Q: The target is an adhesin domain-containing protein from Polaribacter: MRAIFLLLLSFISSVTVCQKKVLKKITSTATAVAISTEGLDSFTLENSDSKFLEIFLYAENPNKQHIIVDEKNKELEIKFKIPDLKTPEVVFRKYITERLKRASATIKIPKNRNVAIFGEYVNIHSKSFKGNLSVFLENGIVKLDTIQKDLELKIYAGKVFGKIKNATINVASKNGKIKIDSAFYQKEYQELNSKNFKKLTITSNKGNIYLTHL

The starting design is a 68-residue minibinder: SLSKRQAVRRLESRFDAAVERGRRGAPPKEVRDVLNRIARFIRFWFEGDEDVAEPAAELLAAIDGALS

Structure prediction before any mutation:
């Protein structure tokens, strides 16, 4: 009886919520792409090897209508409107006793586009994106992998990980750690590279910034 | 700067939504917490940014008014 009950409890704990996927595929000559991550737990930016932007939405009951795309004046705006997802700030205090619905997205973008990502409470993974990147985030973990082009990252709290190659670097964190390779710095770190046009700027209040030279 | 103007516009939309939720009976603390978070974003993300100084200041003033 107790062994069967423990076995059933173990079996129940292994049941996971299945997420489904929808894809929206677009062609755009827009040089700028603005991405809102509202409603997402995580967001991934990937390089597209084609001319297409591919938007993948993962949720319990995703629909292509939940992916909102608007284009004006050479700017493409992408956002997600998923019914019945609760905002983190309202539901967060009830999270201890209730399971939150979850959503995530991946967008594949052709190289040499200027991408801006906006978030509140989200984890972001940019898989060595081959374009200029701006990130405006309240809180979360940002993984940039190899920083290929210009970066402007403003993060109030959380963590940033990145690999640097041939860049001018300006990092500031008022109350967080700055670690460049094996060394720690207080409040700011600056590095000039007059031989390269790539500029990396990271600004934080409470965020921990971890960069490694390649 | 276009990405920065987009960021301010999104914060304006969140402000409007929070005020509307308050008018529809959302708990005052929840509305206040959202408004304070928006203000923190503006001050942290856009302090001293000439491209968005005017709309950022206008939104801060609106938030301060709603909090009073």
């Amino acid at each position: 009886m107790r062994a069967i009950f423990l076995l059933l409890l173990s079996f129940i704990s292994s049941v996971t919520v299945c997420q489904k996927k929808v894809l929206k595929k677009i062609t755009s000559t827009a040089t700028a792409v603005a991405i809102s991550t509202e409603g997402l737990d995580s967001f991934t930016l990937e390089n597209s090897d084609s001319k297409f932007l591919e938007i993948f939405l993962y949720a319990e009951n995703p629909n292509k209508q939940h992916i909102i795309v608007d284009e004006k004046n050479k700017e493409l705006e992408i956002k997600f409107k998923i019914p019945d997802l609760k905002t983190p700030e309202v539901v967060f205090r009830k999270y201890i006793t209730e399971r939150l619905k979850r959503a995530s997205a991946t967008i594949k973008i052709p190289k040499n586009r200027n991408v801006a990502i906006f978030g509140e409470y989200v984890n972001i993974h940019s898989k060595s994106f081959k374009g200029n990147l701006s990130v405006f985030l309240e809180n979360g973990i940002v993984k940039l992998d190899t920083i290929q082009k210009d970066l402007e990252l403003k993060i109030y709290a959380g963590k940033v990980f990145g690999k640097i190659k041939n860049a001018t670097i300006n990092v500031a964190s008022k109350n967080g750690k700055i670690k460049i390779d094996s060394a720690f710095y207080q409040k700011e770190y600056q590095e000039l590279n007059s031989k390269n046009f790539k500029k990396l700027t990271i600004t934080s209040n409470k965020g921990n910034i971890y960069l490694t030279h390649l | 700067s276009l990405s920065k103007r987009q960021a301010v516009r999104r914060l304006e939309s969140r402000f409007d939504a929070a005020v509307e939720r308050g008018r529809r009976g959302a708990p005052p603390k929840e509305v206040r917490d959202v408004l304070n978070r928006i203000a923190r974003f503006i001050r942290f993300w856009f302090e001293g940014d000439e491209d968005v100084a005017e709309p950022a200041a206008e939104l801060l003033a609106a938030i301060d008014g709603a909090l009073s």

Where do they meet?

A: Every structure and outcome here is a model's prediction, untested by experiment. Two binder helices lie across the target's strands and adjoining loops. They cover its aromatic Phe118, Phe136 and Tyr156, while binder arginines pair with its Glu77, Glu120 and Glu138.

Q: What does K29A do?

A: It is predicted to be neutral. Neither lysine nor alanine at this helix 2 position keeps in contact with the target. The start remains the running best.

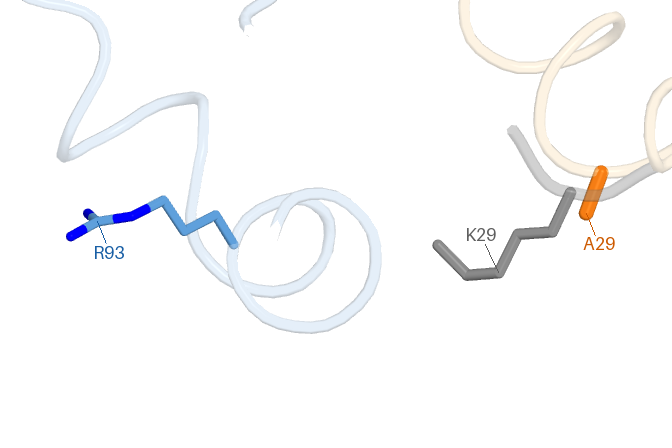
K29A and target Arg93, with the old side chain in gray, the new one in orange and the target in blue. Each close-up shows one of several predicted models, with close polar atoms joined by dashes; a bond that most other predictions lack is treated as absent in the text.

Q: And S3P+K29A+V34R?

A: That mutant is a predicted gain and becomes the running best. In helix 1, Pro3 keeps serine's contact with target Phe136 and adds target Ser134. Binder positions 29 and 34 have no lasting contacts before or after. Elsewhere, binder Arg14 gains a salt bridge to target Glu138, and binder Phe41 meets target Tyr156. Proline often suits the start of a helix, but its contribution is not isolated here.

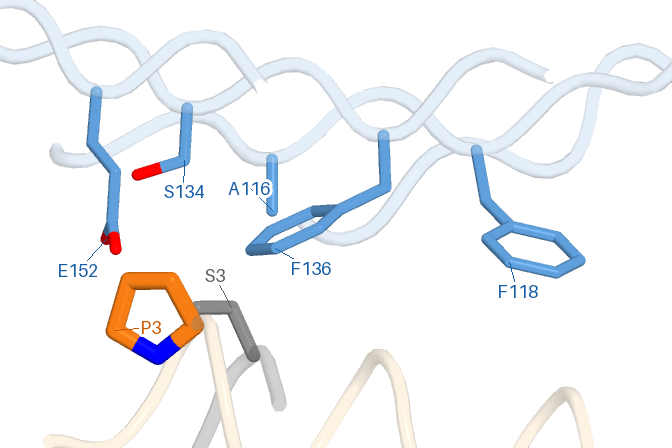
S3P, with target Ser134 and Phe136.

Q: What about E30K on that background?

A: It ranks about level and is not kept. The edit takes a negative charge on helix 2 away from target Glu89, but lysine finds no steady partner. Binder Arg14 and Arg37 also lose their salt bridges to target Glu138, perhaps offsetting any relief.

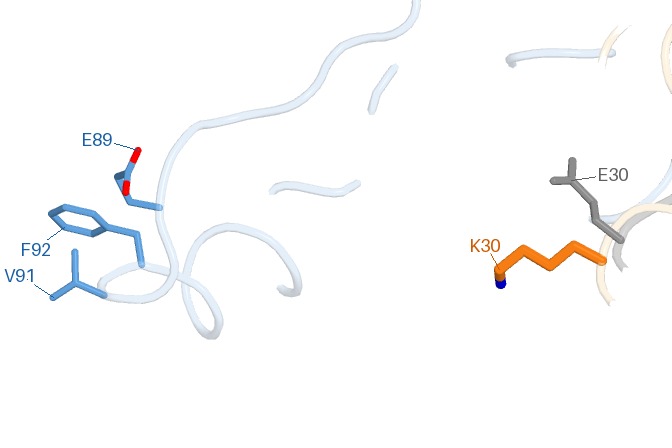
E30K, with target Glu89, Val91 and Phe92.

Q: How does F44Y fare?

A: The model sees no real change, so Phe44 stays in helix 2. Either ring rests against target Tyr156, Thr203, Ser204 and Asn205. Tyrosine adds hydrogen bonds to the target backbone at Ser204 and Asn205, while binder Arg37 loses its bridge to target Glu138. The new bonds may only repay the cost of taking a hydroxyl out of water.

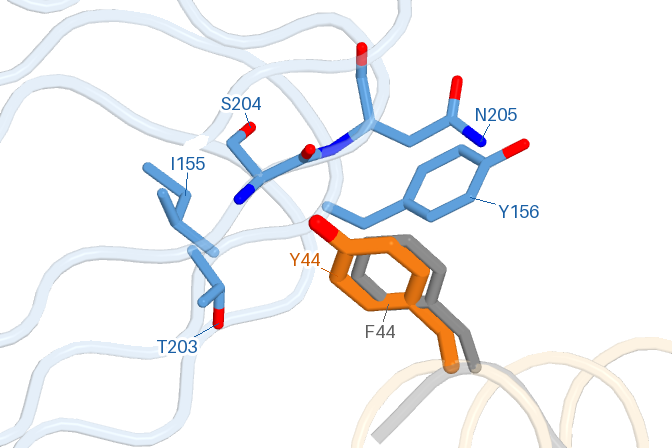
F44Y, with target Tyr156, Ser204 and Asn205.

Q: What happens with A7L+E30Q+F44L?

A: It is a large predicted loss and is dropped. Beforehand, binder Ala7 touches target Phe136, binder Glu30 lies near target Glu89, and binder Phe44 sits against the target's Tyr156 patch. Afterwards, the model cannot place the binder reliably. Leucine might crowd position 7 or poorly replace the flat ring at 44, but no single edit can be blamed.

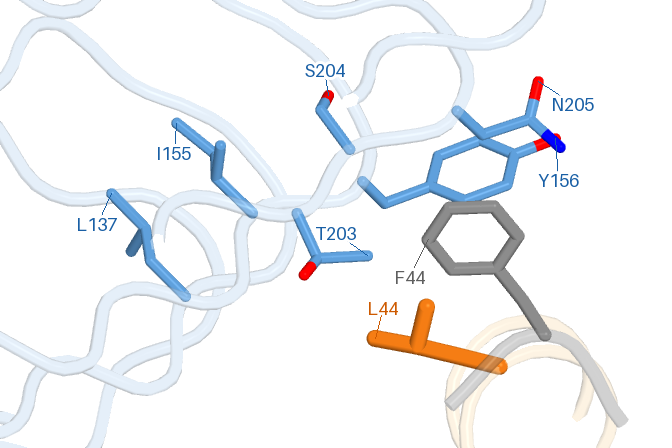
F44L, with target Tyr156, Thr203 and Ser204.

Q: And Q6N?

A: This mutant ranks lower than the running best. Gln6 in helix 1 both hydrogen-bonds to target Glu75 and lies against it. Asparagine, one carbon shorter, keeps only the bond, suggesting that reach matters. The binder also loses the bridges from Arg14 and Arg37 to target Glu138, and Phe41's contact with target Tyr156.

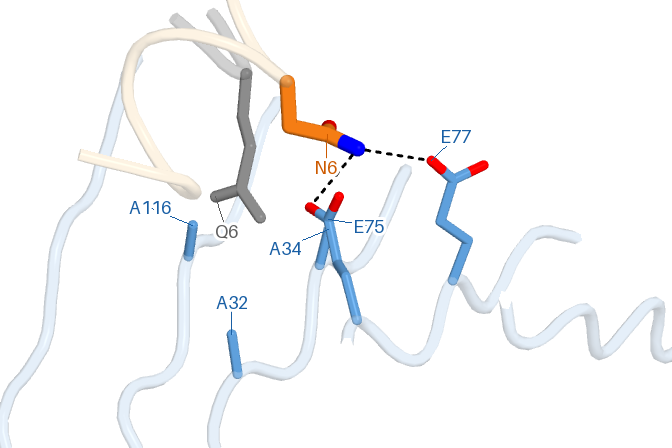
Q6N, with target Ala34, Glu75 and Glu77.

Q: What does D33W bring?

A: Its predicted effect is neutral, and it is left out. Asp33 in helix 2 has no regular partner, whereas tryptophan reaches target Phe92. That contact lies outside the main site and may be too exposed to help.

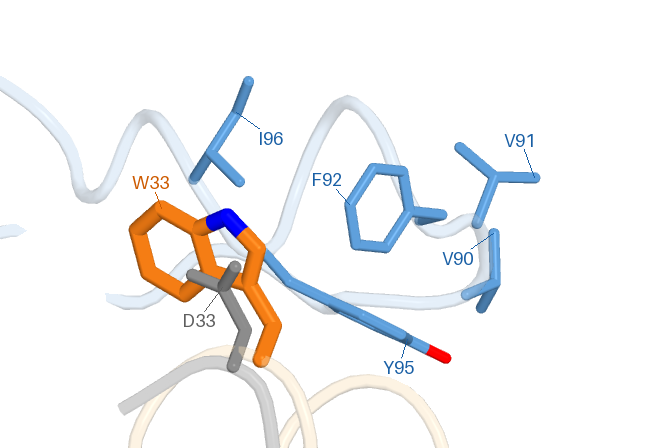
D33W, with target Phe92 and Tyr95.

Q: How about E30D?

A: It is about as likely to bind, by the model, so the running best stands. The shorter acid no longer sits close to target Glu89 but gains no partner, and binder Arg14 loses its bridge to target Glu138. As with lysine, easing that repulsion brings no net benefit.

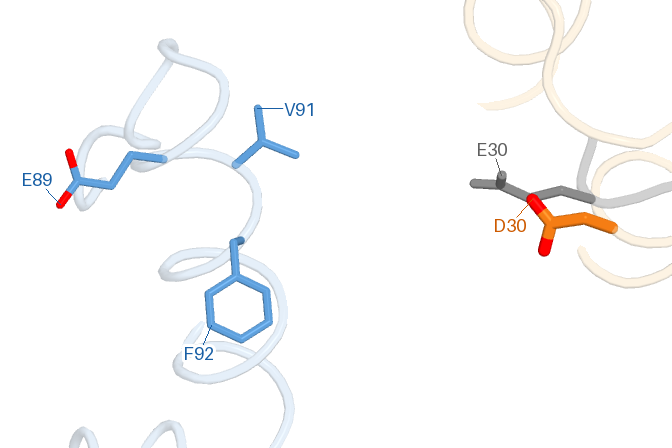
E30D, with target Glu89, Val91 and Phe92.

Q: And Q6R?

A: It is predicted to be deleterious, so glutamine stays. Arginine trades the hydrogen bond to target Glu75 for salt bridges to target Glu75 and Glu77, and touches target Ala34. Binder Arg10 gains a hydrogen bond to target Ser36, while binder Phe41 leaves target Tyr156. These mostly attractive changes do not readily explain the loss.

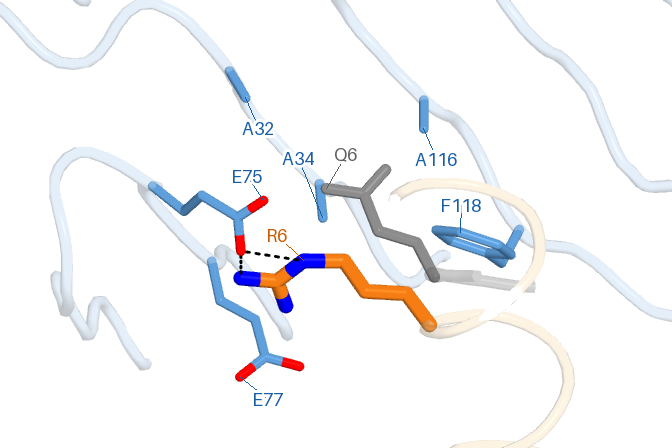
Q6R, with target Ala34, Glu75 and Glu77.

Q: What does F41L do?

A: It gives a large predicted gain and is carried forward. In helix 2, phenylalanine touches target Glu138 and Tyr156, while leucine touches only Glu138. Elsewhere, binder Lys4 meets target Phe136, and binder Arg10 bonds to target Ser36 and Glu38, although binder Phe44 and Phe46 lose target Asn205 and Phe136, respectively. The smaller side chain may let the helices settle more comfortably on the site.

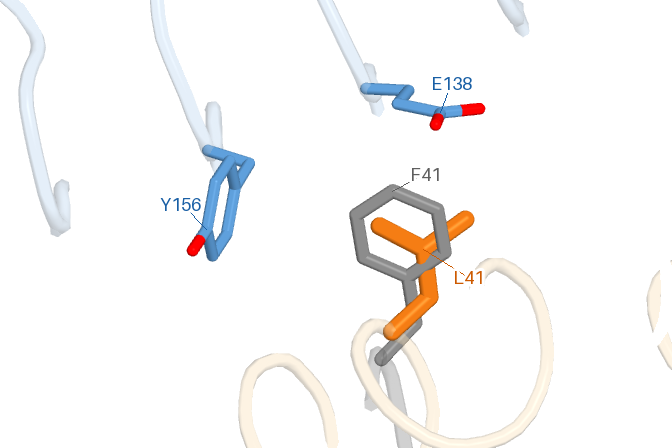
F41L, with target Glu138 and Tyr156.

Q: How does R9Y+E30R+R34M compare?

A: It is a poorer predicted binder and is set aside. Arg9 in helix 1 forms a salt bridge with target Glu75, and tyrosine offers no replacement contact. Binder positions 30 and 34 stay unengaged. Binder Arg10 loses target Glu38, and binder Phe44 exchanges target Lys154 for Asn205. Losing Arg9's bridge is a plausible cause, though that edit is not tested alone.

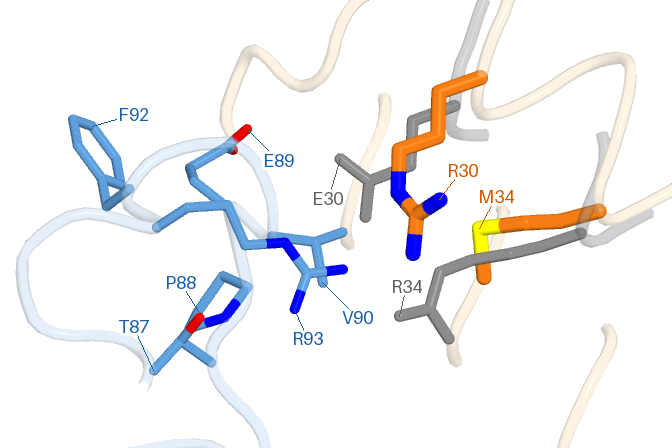
E30R+R34M, with target Glu89, Phe92 and Arg93.

Q: And W45F?

A: The ranking hardly moves, and tryptophan is retained. Both rings at this helix 2 position lie against target Phe136, Leu137 and Lys154, and the mutant adds a backbone hydrogen bond to that lysine. The smaller aromatic seems sufficient.

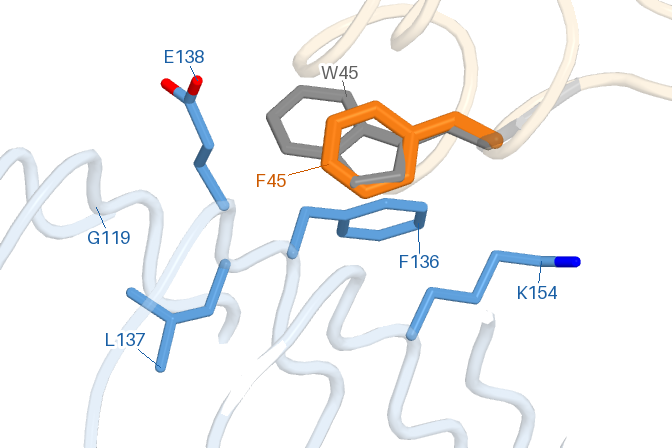
W45F, with target Phe136, Leu137 and Lys154.

Q: What about K4E+R14A+E30D?

A: Together they are predicted to be neutral, and none is kept. Binder position 4 still touches target Phe136, but its salt bridge to target Glu152 becomes a like-charge pairing. Binder Ala14 gives up arginine's bridges to target Glu120 and Glu138, and position 30 remains free. Binder Arg10 and Trp45 also lose contacts with target Glu38 and Lys154, respectively. However, binder Arg34 and Arg37 now pair with target Glu120, which may compensate.

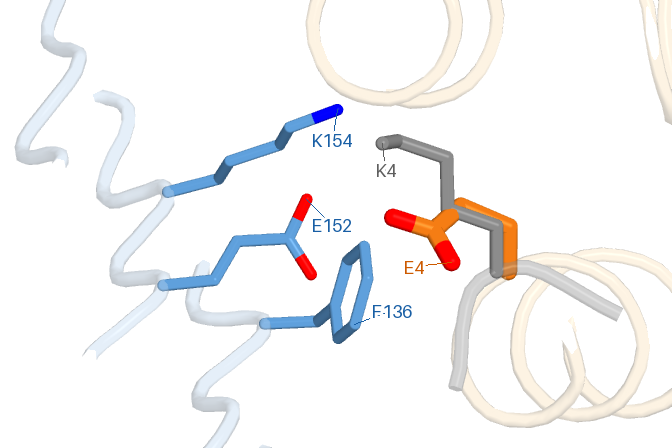
K4E, with target Phe136, Glu152 and Lys154.

Q: How does R34N do?

A: It is neither a predicted gain nor a loss, so arginine stays. Neither side chain holds on to the target. Binder Arg10 switches from target Ser36 and Glu38 to Glu77, apparently an even trade.

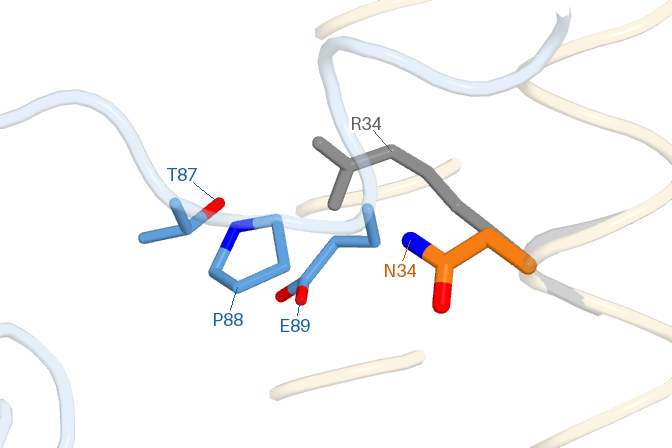
R34N, with target Thr87, Pro88 and Glu89.

Q: And R10Y?

A: This mutant is more likely to bind, by the model, and becomes the running best. In helix 1, tyrosine gives up arginine's hydrogen bond to target Ser36 and salt bridge to target Glu38. It still rests on target Ser36 and Phe118 and extends to Gly119. Binder Arg14 moves from target Glu138 to Glu38, and binder Gln6 reaches target Ala34. A flat ring may suit this strand surface, with a neighbouring arginine taking over the charge pairing.

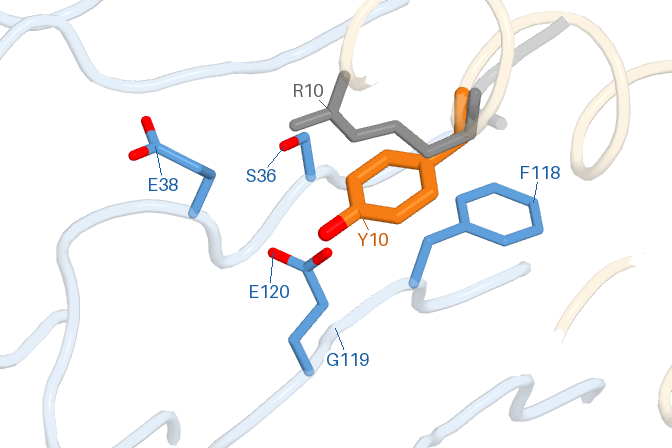
R10Y, with target Ser36, Glu38, Phe118 and Gly119.

Q: Which design ranks highest overall?

A: The one carrying S3P+R10Y+K29A+V34R+F41L, a far better predicted binder than the start, with a confidently modelled interface: SLPKRQAVRYLESRFDAAVERGRRGAPPAEVRDRLNRIARLIRFWFEGDEDVAEPAAELLAAIDGALS

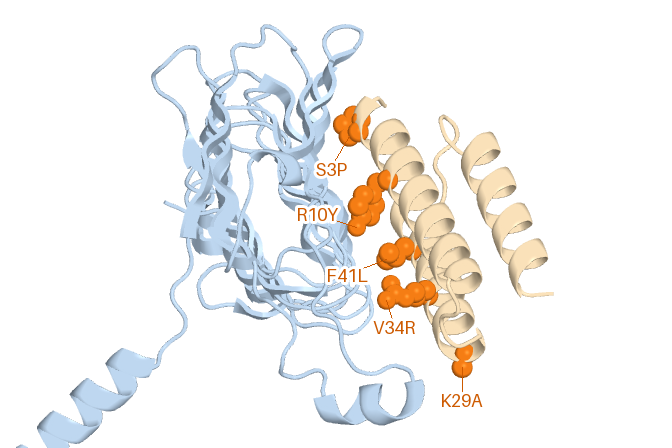
The final complex, with the target pale blue, the binder pale orange and the side chains that differ from the start as orange spheres.

Q: So what does this target want from a binder?

A: The predictions favor close packing on its aromatic residues, bordered by charge pairs. On helix 1, they favor Tyr10 against target Phe118, and glutamine over asparagine or arginine at position 6, beside target Glu75. Binder Pro3, a small Ala7 and a positive Arg9 also look useful, though that evidence comes from combined edits.

On helix 2, they favor leucine over phenylalanine at 41. They accept phenylalanine or tyrosine at 44, beside target Tyr156, and tryptophan or phenylalanine at 45, on target Phe136. Binder Arg14, Arg37 and Arg40 meet the target's loop glutamates, with some apparent redundancy.

The predictions argue against the combination that puts leucines at 7 and 44, and show little return from single edits at binder positions 29, 30, 33 and 34.